Q: The target is a non-hydrolyzing UDP-N-acetylglucosamine 2-epimerase from Bacillota, possibly one domain of it: MAQIFITGNTGIDALHYTVRNDFYHPEIEWAKGSRLIAVTAHKRENLGEPMRDMFRAIRRIVEEFTDVKVIYPVHLNPQVRKIADEEFGGCERIHLIEPLDVVEFHNLMKASYLIMTDSGGIQEEAPALGKPVLVMRDTTERPEGVEAGTLKLAGTKMEDIYRECRRLLTEPEIYRRMSEARNKELPHD

The starting design is a 64-residue minibinder: QSISKAELRRRLEALIRSSRNKYIRKQLRKLLRKLARPRPDIAWIYRYYKAAEAKDEQQKADNQ

The predicted pose of the binder on its target:
Amino acid sequence: MAQIFITGNTGIDALHYTVRNDFYHPEIEWAKGSRLIAVTAHKRENLGEPMRDMFRAIRRIVEEFTDVKVIYPVHLNPQVRKIADEEFGGCERIHLIEPLDVVEFHNLMKASYLIMTDSGGIQEEAPALGKPVLVMRDTTERPEGVEAGTLKLAGTKMEDIYRECRRLLTEPEIYRRMSEARNKELPHD
Amino acid sequence: QSISKAELRRRLEALIRSSRNKYIRKQLRKLLRKLARPRPDIAWIYRYYKAAEAKDEQQKADNQ
């Protein structure tokens, strides 16, 4: 991605330009009226069993909560397709879709109830939109979000990911606390 | 399938010309590209066209 936000425009400042009330994407429209979980998971080292654990957790969540829908933008290569076929089957409330551009992705985050990711790349944008983030890793190179309470490390194991996601869906105070948490404000007088 | 490829193309093009929402137009152009591929999924494209049409109608009504 070009660094159009490098000078004078951080990732947060870009949201003023990209998140729009009249935005349209058919998958986002499909998810309206639901608690939407946006998934971004594309790290190569997580192919295989870590991905299966993540998919199993997602499937269990969707089976347990009929008001939940999932949108997962991803390159659907043969490995991802195989795991998705095996673990999601034909679940109608889980949509794997083509990768989104930055404008589409920002609006997906805006429409989401929570976000699950295997990276730290959204740690500023999601809190600015009031969206809890579950990071499907055991550690992070960006501890400020964990310390601020804007994201939670959910690990890589099915049970841990499921537990943390379920807490956000069933415990309103936990959800509210994460959605209202904010990273340290940027100095700009 | 209940709509021909040629008729679906005409409807897509007409909605692109009439819609005032640039995001709806962008998605409709993606559907045109998919329709132009070999062996397009007409039924799938038609469903997405109908969703975009409904949203465009809703937004026009909301702005009046």

Where do they meet?

A: The binder's second and third helices lie against target residues Arg20 to Lys32, including the rings of Tyr24, His25 and Pro26 and the acidic Glu27 and Glu29. The target's Glu98, Asp101 and Glu104 offer more negative charge nearby. All structures and binding outcomes here come from computation, not experiment.

Q: Binder Tyr23 rests against target Arg20, Asp22, Phe23 and Tyr24. What does Tyr23 to Phe do?

A: The variant is a poorer predicted binder than the start. The ring keeps the same neighbours, while binder Lys22 now sits near the like-charged target Arg20. That repulsion, or the missing hydroxyl, may be the cost.

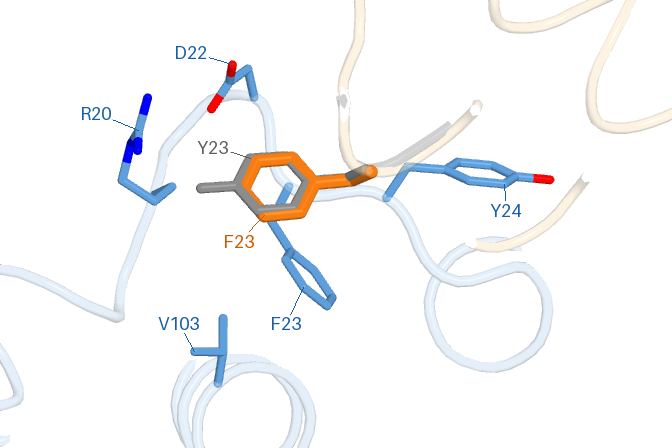
Binder Tyr23 to Phe, with the old side chain gray, the new one orange, and target residues including Arg20, Asp22, Phe23 and Tyr24 blue. In every panel, a dashed line is a polar contact in that particular model; only those that persist from model to model count as bonds in the text.

Q: Binder Ile24 touches target Tyr24. How about Ile24 to Leu?

A: The modelled interaction gets much weaker, with no reliable placement of the binder. Leucine is the same size but branches farther from the backbone, so shape may matter here.

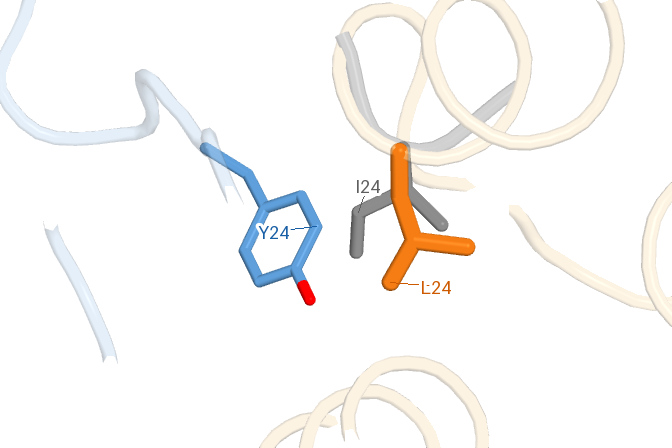
Binder Ile24 to Leu, beside target Tyr24.

Q: Binder Tyr48 lies against target Pro26 and hydrogen-bonds to Glu27. What if Tyr48 to Val is paired with Ile24 to Val, next to target Tyr24?

A: The predicted effect is strongly negative, and the docking becomes uncertain. Both side chains shrink and may fall short of their partners, though neither can be blamed alone.

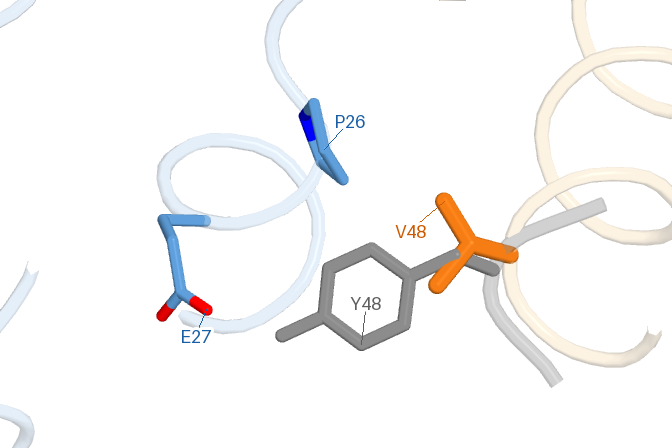
Binder Tyr48 to Val, with target Pro26 and Glu27.

Q: Binder Lys55 touches target Tyr24 and forms a salt bridge with Glu29, close to the target's positive Lys32. What about Lys55 to Leu?

A: It is a far poorer predicted binder, without a dependable pose. Losing the salt bridge probably outweighs any relief from repulsion.

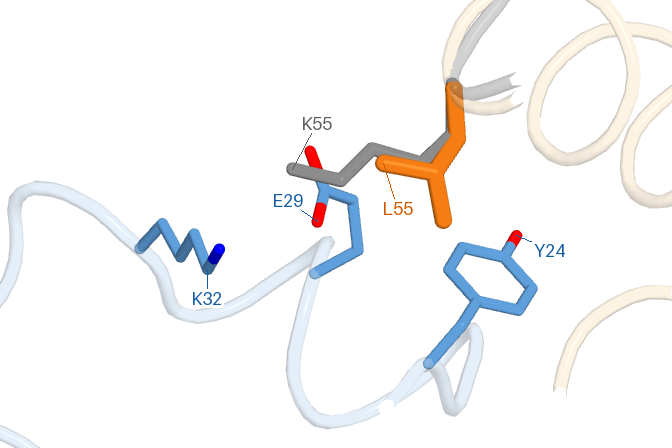
Binder Lys55 to Leu, overlaid on the earlier pose with target Tyr24, Glu29 and Lys32.

Q: And Tyr48 to Phe, facing target Pro26 and Glu27?

A: The modelled interaction gets weaker. The ring still meets Pro26, but the hydrogen bond to Glu27 goes, suggesting that the hydroxyl contributes.

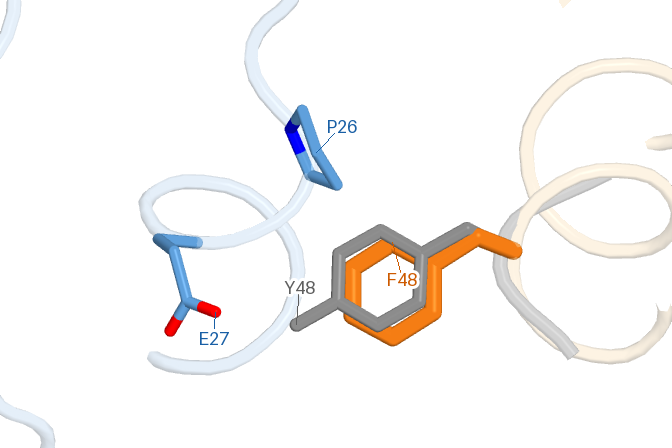
Binder Tyr48 to Phe, with target Pro26 and Glu27.

Q: Binder Gln27 lies along target Tyr24, His25 and Pro26 and hydrogen-bonds to Glu104, while binder Gln59 grazes target Asp22. What comes of Gln27 to Asn with Gln59 to Ser?

A: The predicted effect is large and negative, leaving no trustworthy arrangement. Asparagine may be too short for glutamine's contacts, but the two mutations aren't separated. The start remains the running best.

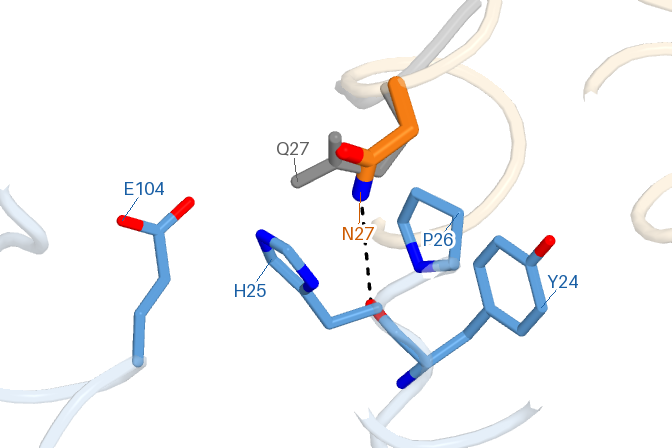
Binder Gln27 to Asn, with target Tyr24, His25, Pro26 and Glu104.

Q: At that same glutamine, what about Gln27 to Tyr, together with Leu28 to Ala at a position making no lasting target contact?

A: This is a better predicted binder and becomes the running best. Tyr27 covers target Tyr24, His25 and Pro26 without the bond to Glu104, and Ala28 stays out of contact. A broad aromatic face plausibly suits those rings, although Ala28 could contribute indirectly.

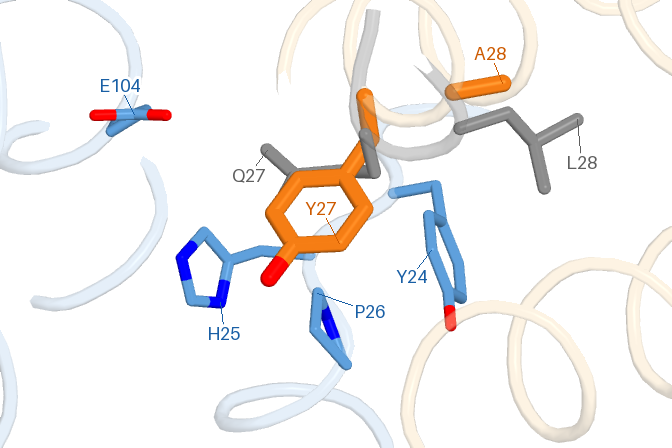
Binder Gln27 to Tyr and Leu28 to Ala, with target Tyr24, His25, Pro26 and Glu104.

Q: In that design, binder Lys34 pairs with target Glu98, and binder Lys55 with target Glu29. What do Lys34 to Pro and Lys55 to Glu do?

A: The modelled interaction gets far weaker, and the binder's position is unresolved. Neither replacement can keep its salt bridge. Proline may also disrupt the helix, and glutamate would likely repel Glu29.

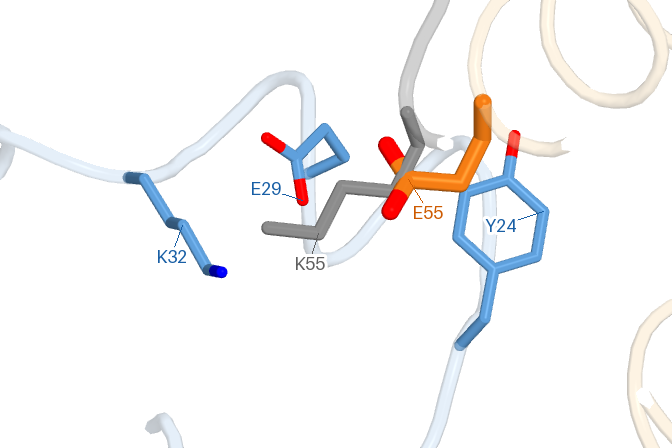
Binder Lys55 to Glu, with target Tyr24, Glu29 and Lys32.

Q: Binder Ala52 touches target Tyr24 and hydrogen-bonds to it through the binder's backbone. How does Ala52 to Gly fare?

A: The predicted effect is positive, so Gly52 joins the running best. The hydrogen bond stays, while both this position and binder Tyr27 stop packing against target Tyr24. The contacts don't explain the gain.

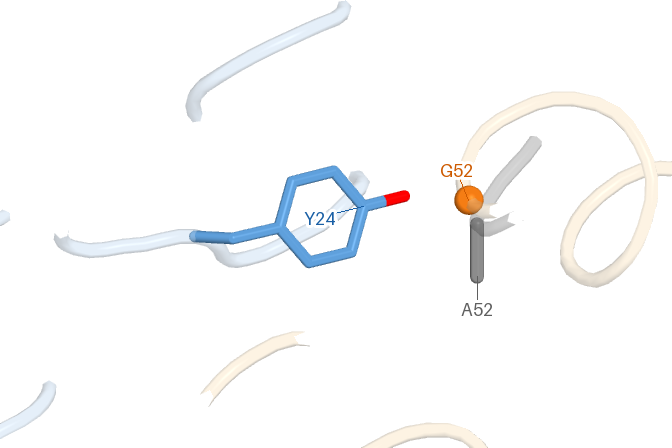
Binder Ala52 to Gly, beside target Tyr24.

Q: Binder Lys26 and Lys30 now pair with target Asp101 and Glu98, while binder Tyr48 and Gly52 hydrogen-bond to target Glu27 and Tyr24. What about Lys26 to Arg, Lys30 to Leu, Tyr48 to His and Gly52 to Asp together?

A: The variant is a much poorer predicted binder and cannot be placed with confidence. Removing a positive charge and adding a negative one probably suits this acidic surface badly, but individual effects are unknown.

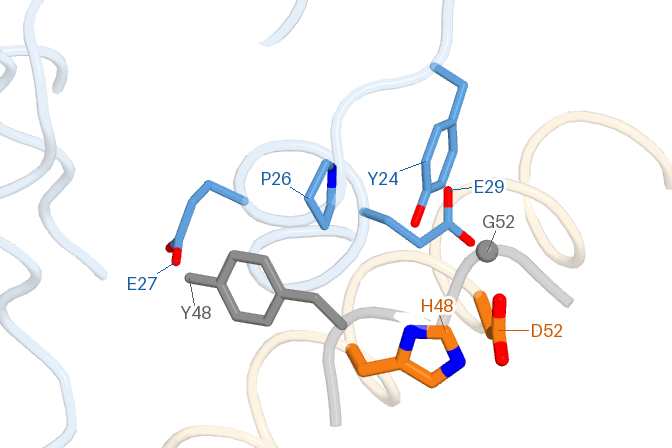
Binder Tyr48 to His and Gly52 to Asp, overlaid on the earlier pose with target Tyr24, Pro26, Glu27 and Glu29.

Q: Suppose those salt-bridging lysines change as Lys26 to Arg and Lys30 to Tyr, alongside Ile24 to Leu and Ala51 to Gly. The isoleucine rests on target Tyr24, which the alanine only brushes. What happens?

A: The modelled interaction gets much weaker, with no convincing pose. Ile24 to Leu was very damaging alone in the starting design and may be again, perhaps compounded by losing Lys30's charge.

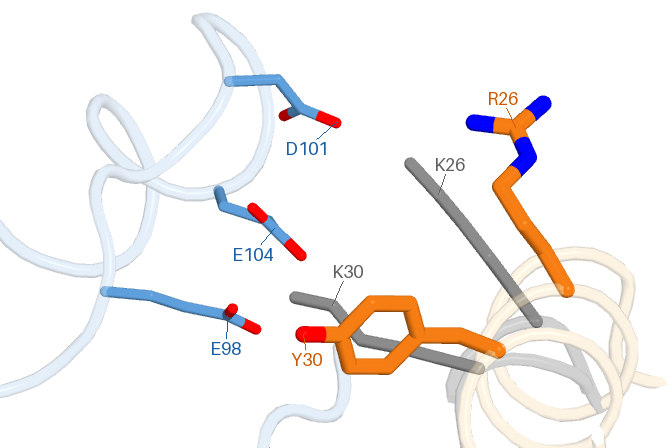
Binder Lys26 to Arg and Lys30 to Tyr, overlaid on the earlier pose with target Glu98, Asp101 and Glu104.

Q: What about Ala51 to Ile alone, at that glancing contact with target Tyr24?

A: The predicted effect is strongly negative. The binder adopts a different pose, in which Ile51 has no consistent target partner. The added bulk may not fit the earlier arrangement with these neighbouring side chains.

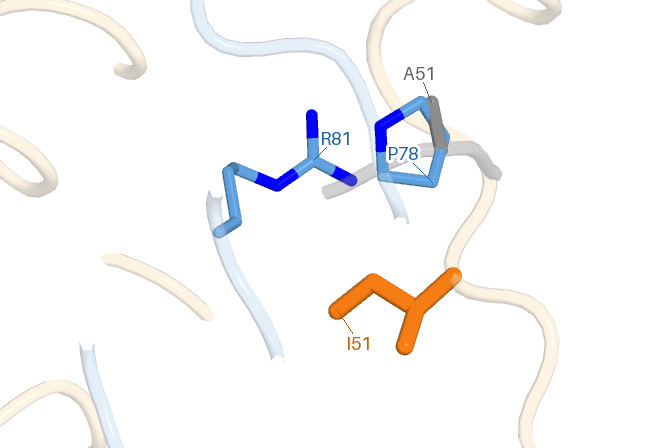
Binder Ala51 to Ile, with the old binder overlaid on the new pose and target Pro78 and Arg81 drawn.

Q: Binder Tyr27 currently sits against target His25 and Pro26. What does Tyr27 to Asn do?

A: It gives a poorer predicted binder. Asn27 touches Pro26 and hydrogen-bonds to the backbone of target Tyr24, but leaves His25. Binder Lys26 gains a salt bridge to target Glu104, while binder Lys30 loses its own to target Glu98. Broad packing seems worth more here than the new hydrogen bond.

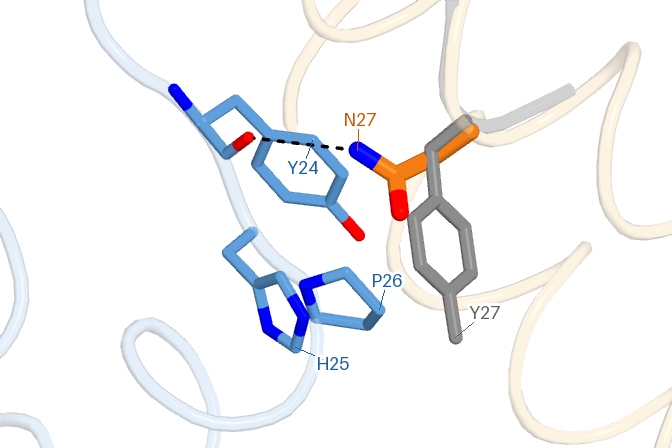
Binder Tyr27 to Asn, with target Tyr24, His25 and Pro26.

Q: Consider Tyr23 to Thr, Lys26 to Arg, Gly52 to Pro and Lys55 to Arg. The old residues meet, respectively, the target's Arg20 to Tyr24 loop, Asp101, Tyr24, and both Tyr24 and Glu29. How does this variant do?

A: The modelled interaction gets far weaker, and no reliable complex emerges. Threonine probably cannot cover the loop as a ring does, and proline may distort the third helix. The arginines can't be judged separately.

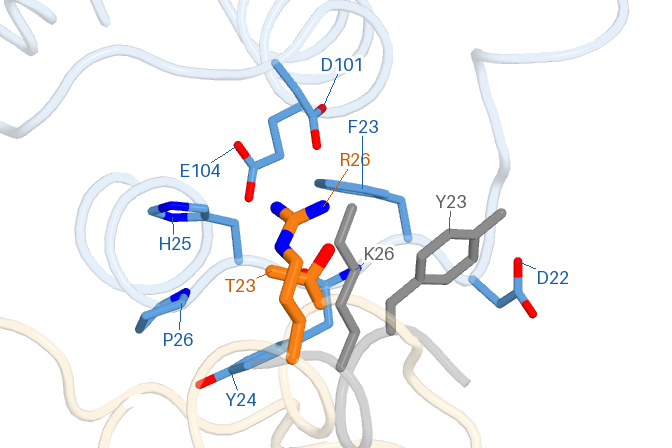
Binder Tyr23 to Thr and Lys26 to Arg, overlaid on the earlier pose with target Asp22 through Pro26, Asp101 and Glu104.

Q: What about Trp44 to Leu, Lys50 to Arg, Ala51 to Ile and Lys55 to Arg? The first two positions lack persistent target contacts, Ala51 skims target Tyr24, and Lys55 meets target Tyr24 and Glu29.

A: The variant is a better predicted binder, and all four mutations are kept. Ile51 nestles against target Pro26 and Glu29. Arg55 retains lysine's contacts, remains near target Lys32, and adds a hydrogen bond to the backbone of target Phe23. Binder Tyr27 regains target Tyr24, binder Arg47 forms a salt bridge with target Glu27, and binder Leu44 and Arg50 stay off the interface.

Since Ile51 alone was strongly unfavorable, its effect appears to depend on its companions. Arginine's longer reach and extra hydrogen-bond donors might hold a pose that accommodates it, but no variant isolates that.

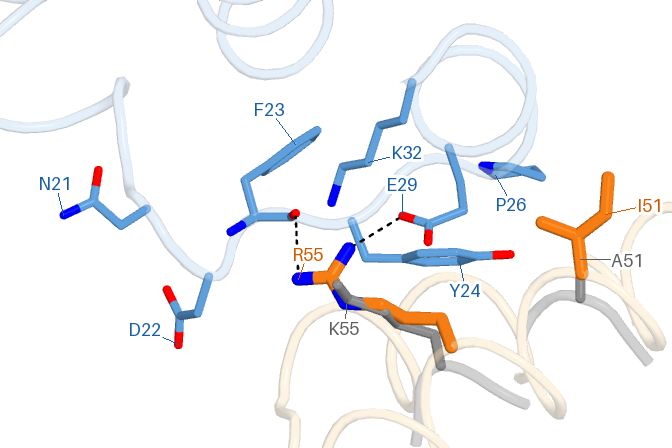
Binder Lys55 to Arg and Ala51 to Ile, with target residues including Phe23, Tyr24, Pro26, Glu29 and Lys32.

Q: Which design is best overall?

A: That last variant: QSISKAELRRRLEALIRSSRNKYIRKYARKLLRKLARPRPDIALIYRYYRIGEARDEQQKADNQ

It carries Gln27 to Tyr, Leu28 to Ala, Trp44 to Leu, Lys50 to Arg, Ala51 to Ile, Ala52 to Gly and Lys55 to Arg. It is a far better predicted binder than the start, with a confidently modelled interface.

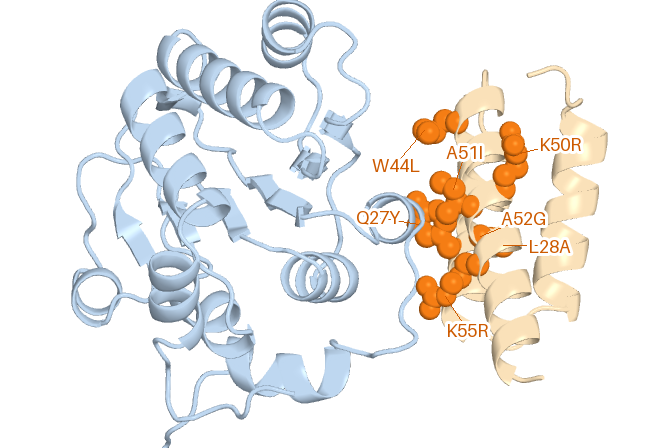
The final complex, with the target pale blue, the binder pale orange and side chains that differ from the start as orange spheres.

Q: So what does this target want from a binder?

A: The predictions favor close packing around target Tyr24 and Pro26. On the binder's second helix, that means tyrosine at 23, isoleucine at 24 and a broad ring such as tyrosine at 27, with nearby Asn21 hydrogen-bonding to the backbone of target Asp22. On the third, they favor tyrosine at 48, hydroxyl included, and glycine at 52. Isoleucine at 51 is favored only in the combination with Leu44, Arg50 and Arg55.

Around that core, they favor long, positive side chains. Binder Arg55 pairs with target Glu29, binder Arg47 with target Glu27, and binder Lys30 and Lys34 with target Glu98, with Lys30 also reaching target Glu104.

They argue against removing the hydroxyl from binder Tyr23 or Tyr48, and against leucine at 24 or 55 or asparagine at 27. Helix prolines and acidic residues at 52 or 55 also look best avoided, though that evidence comes only from combined mutations.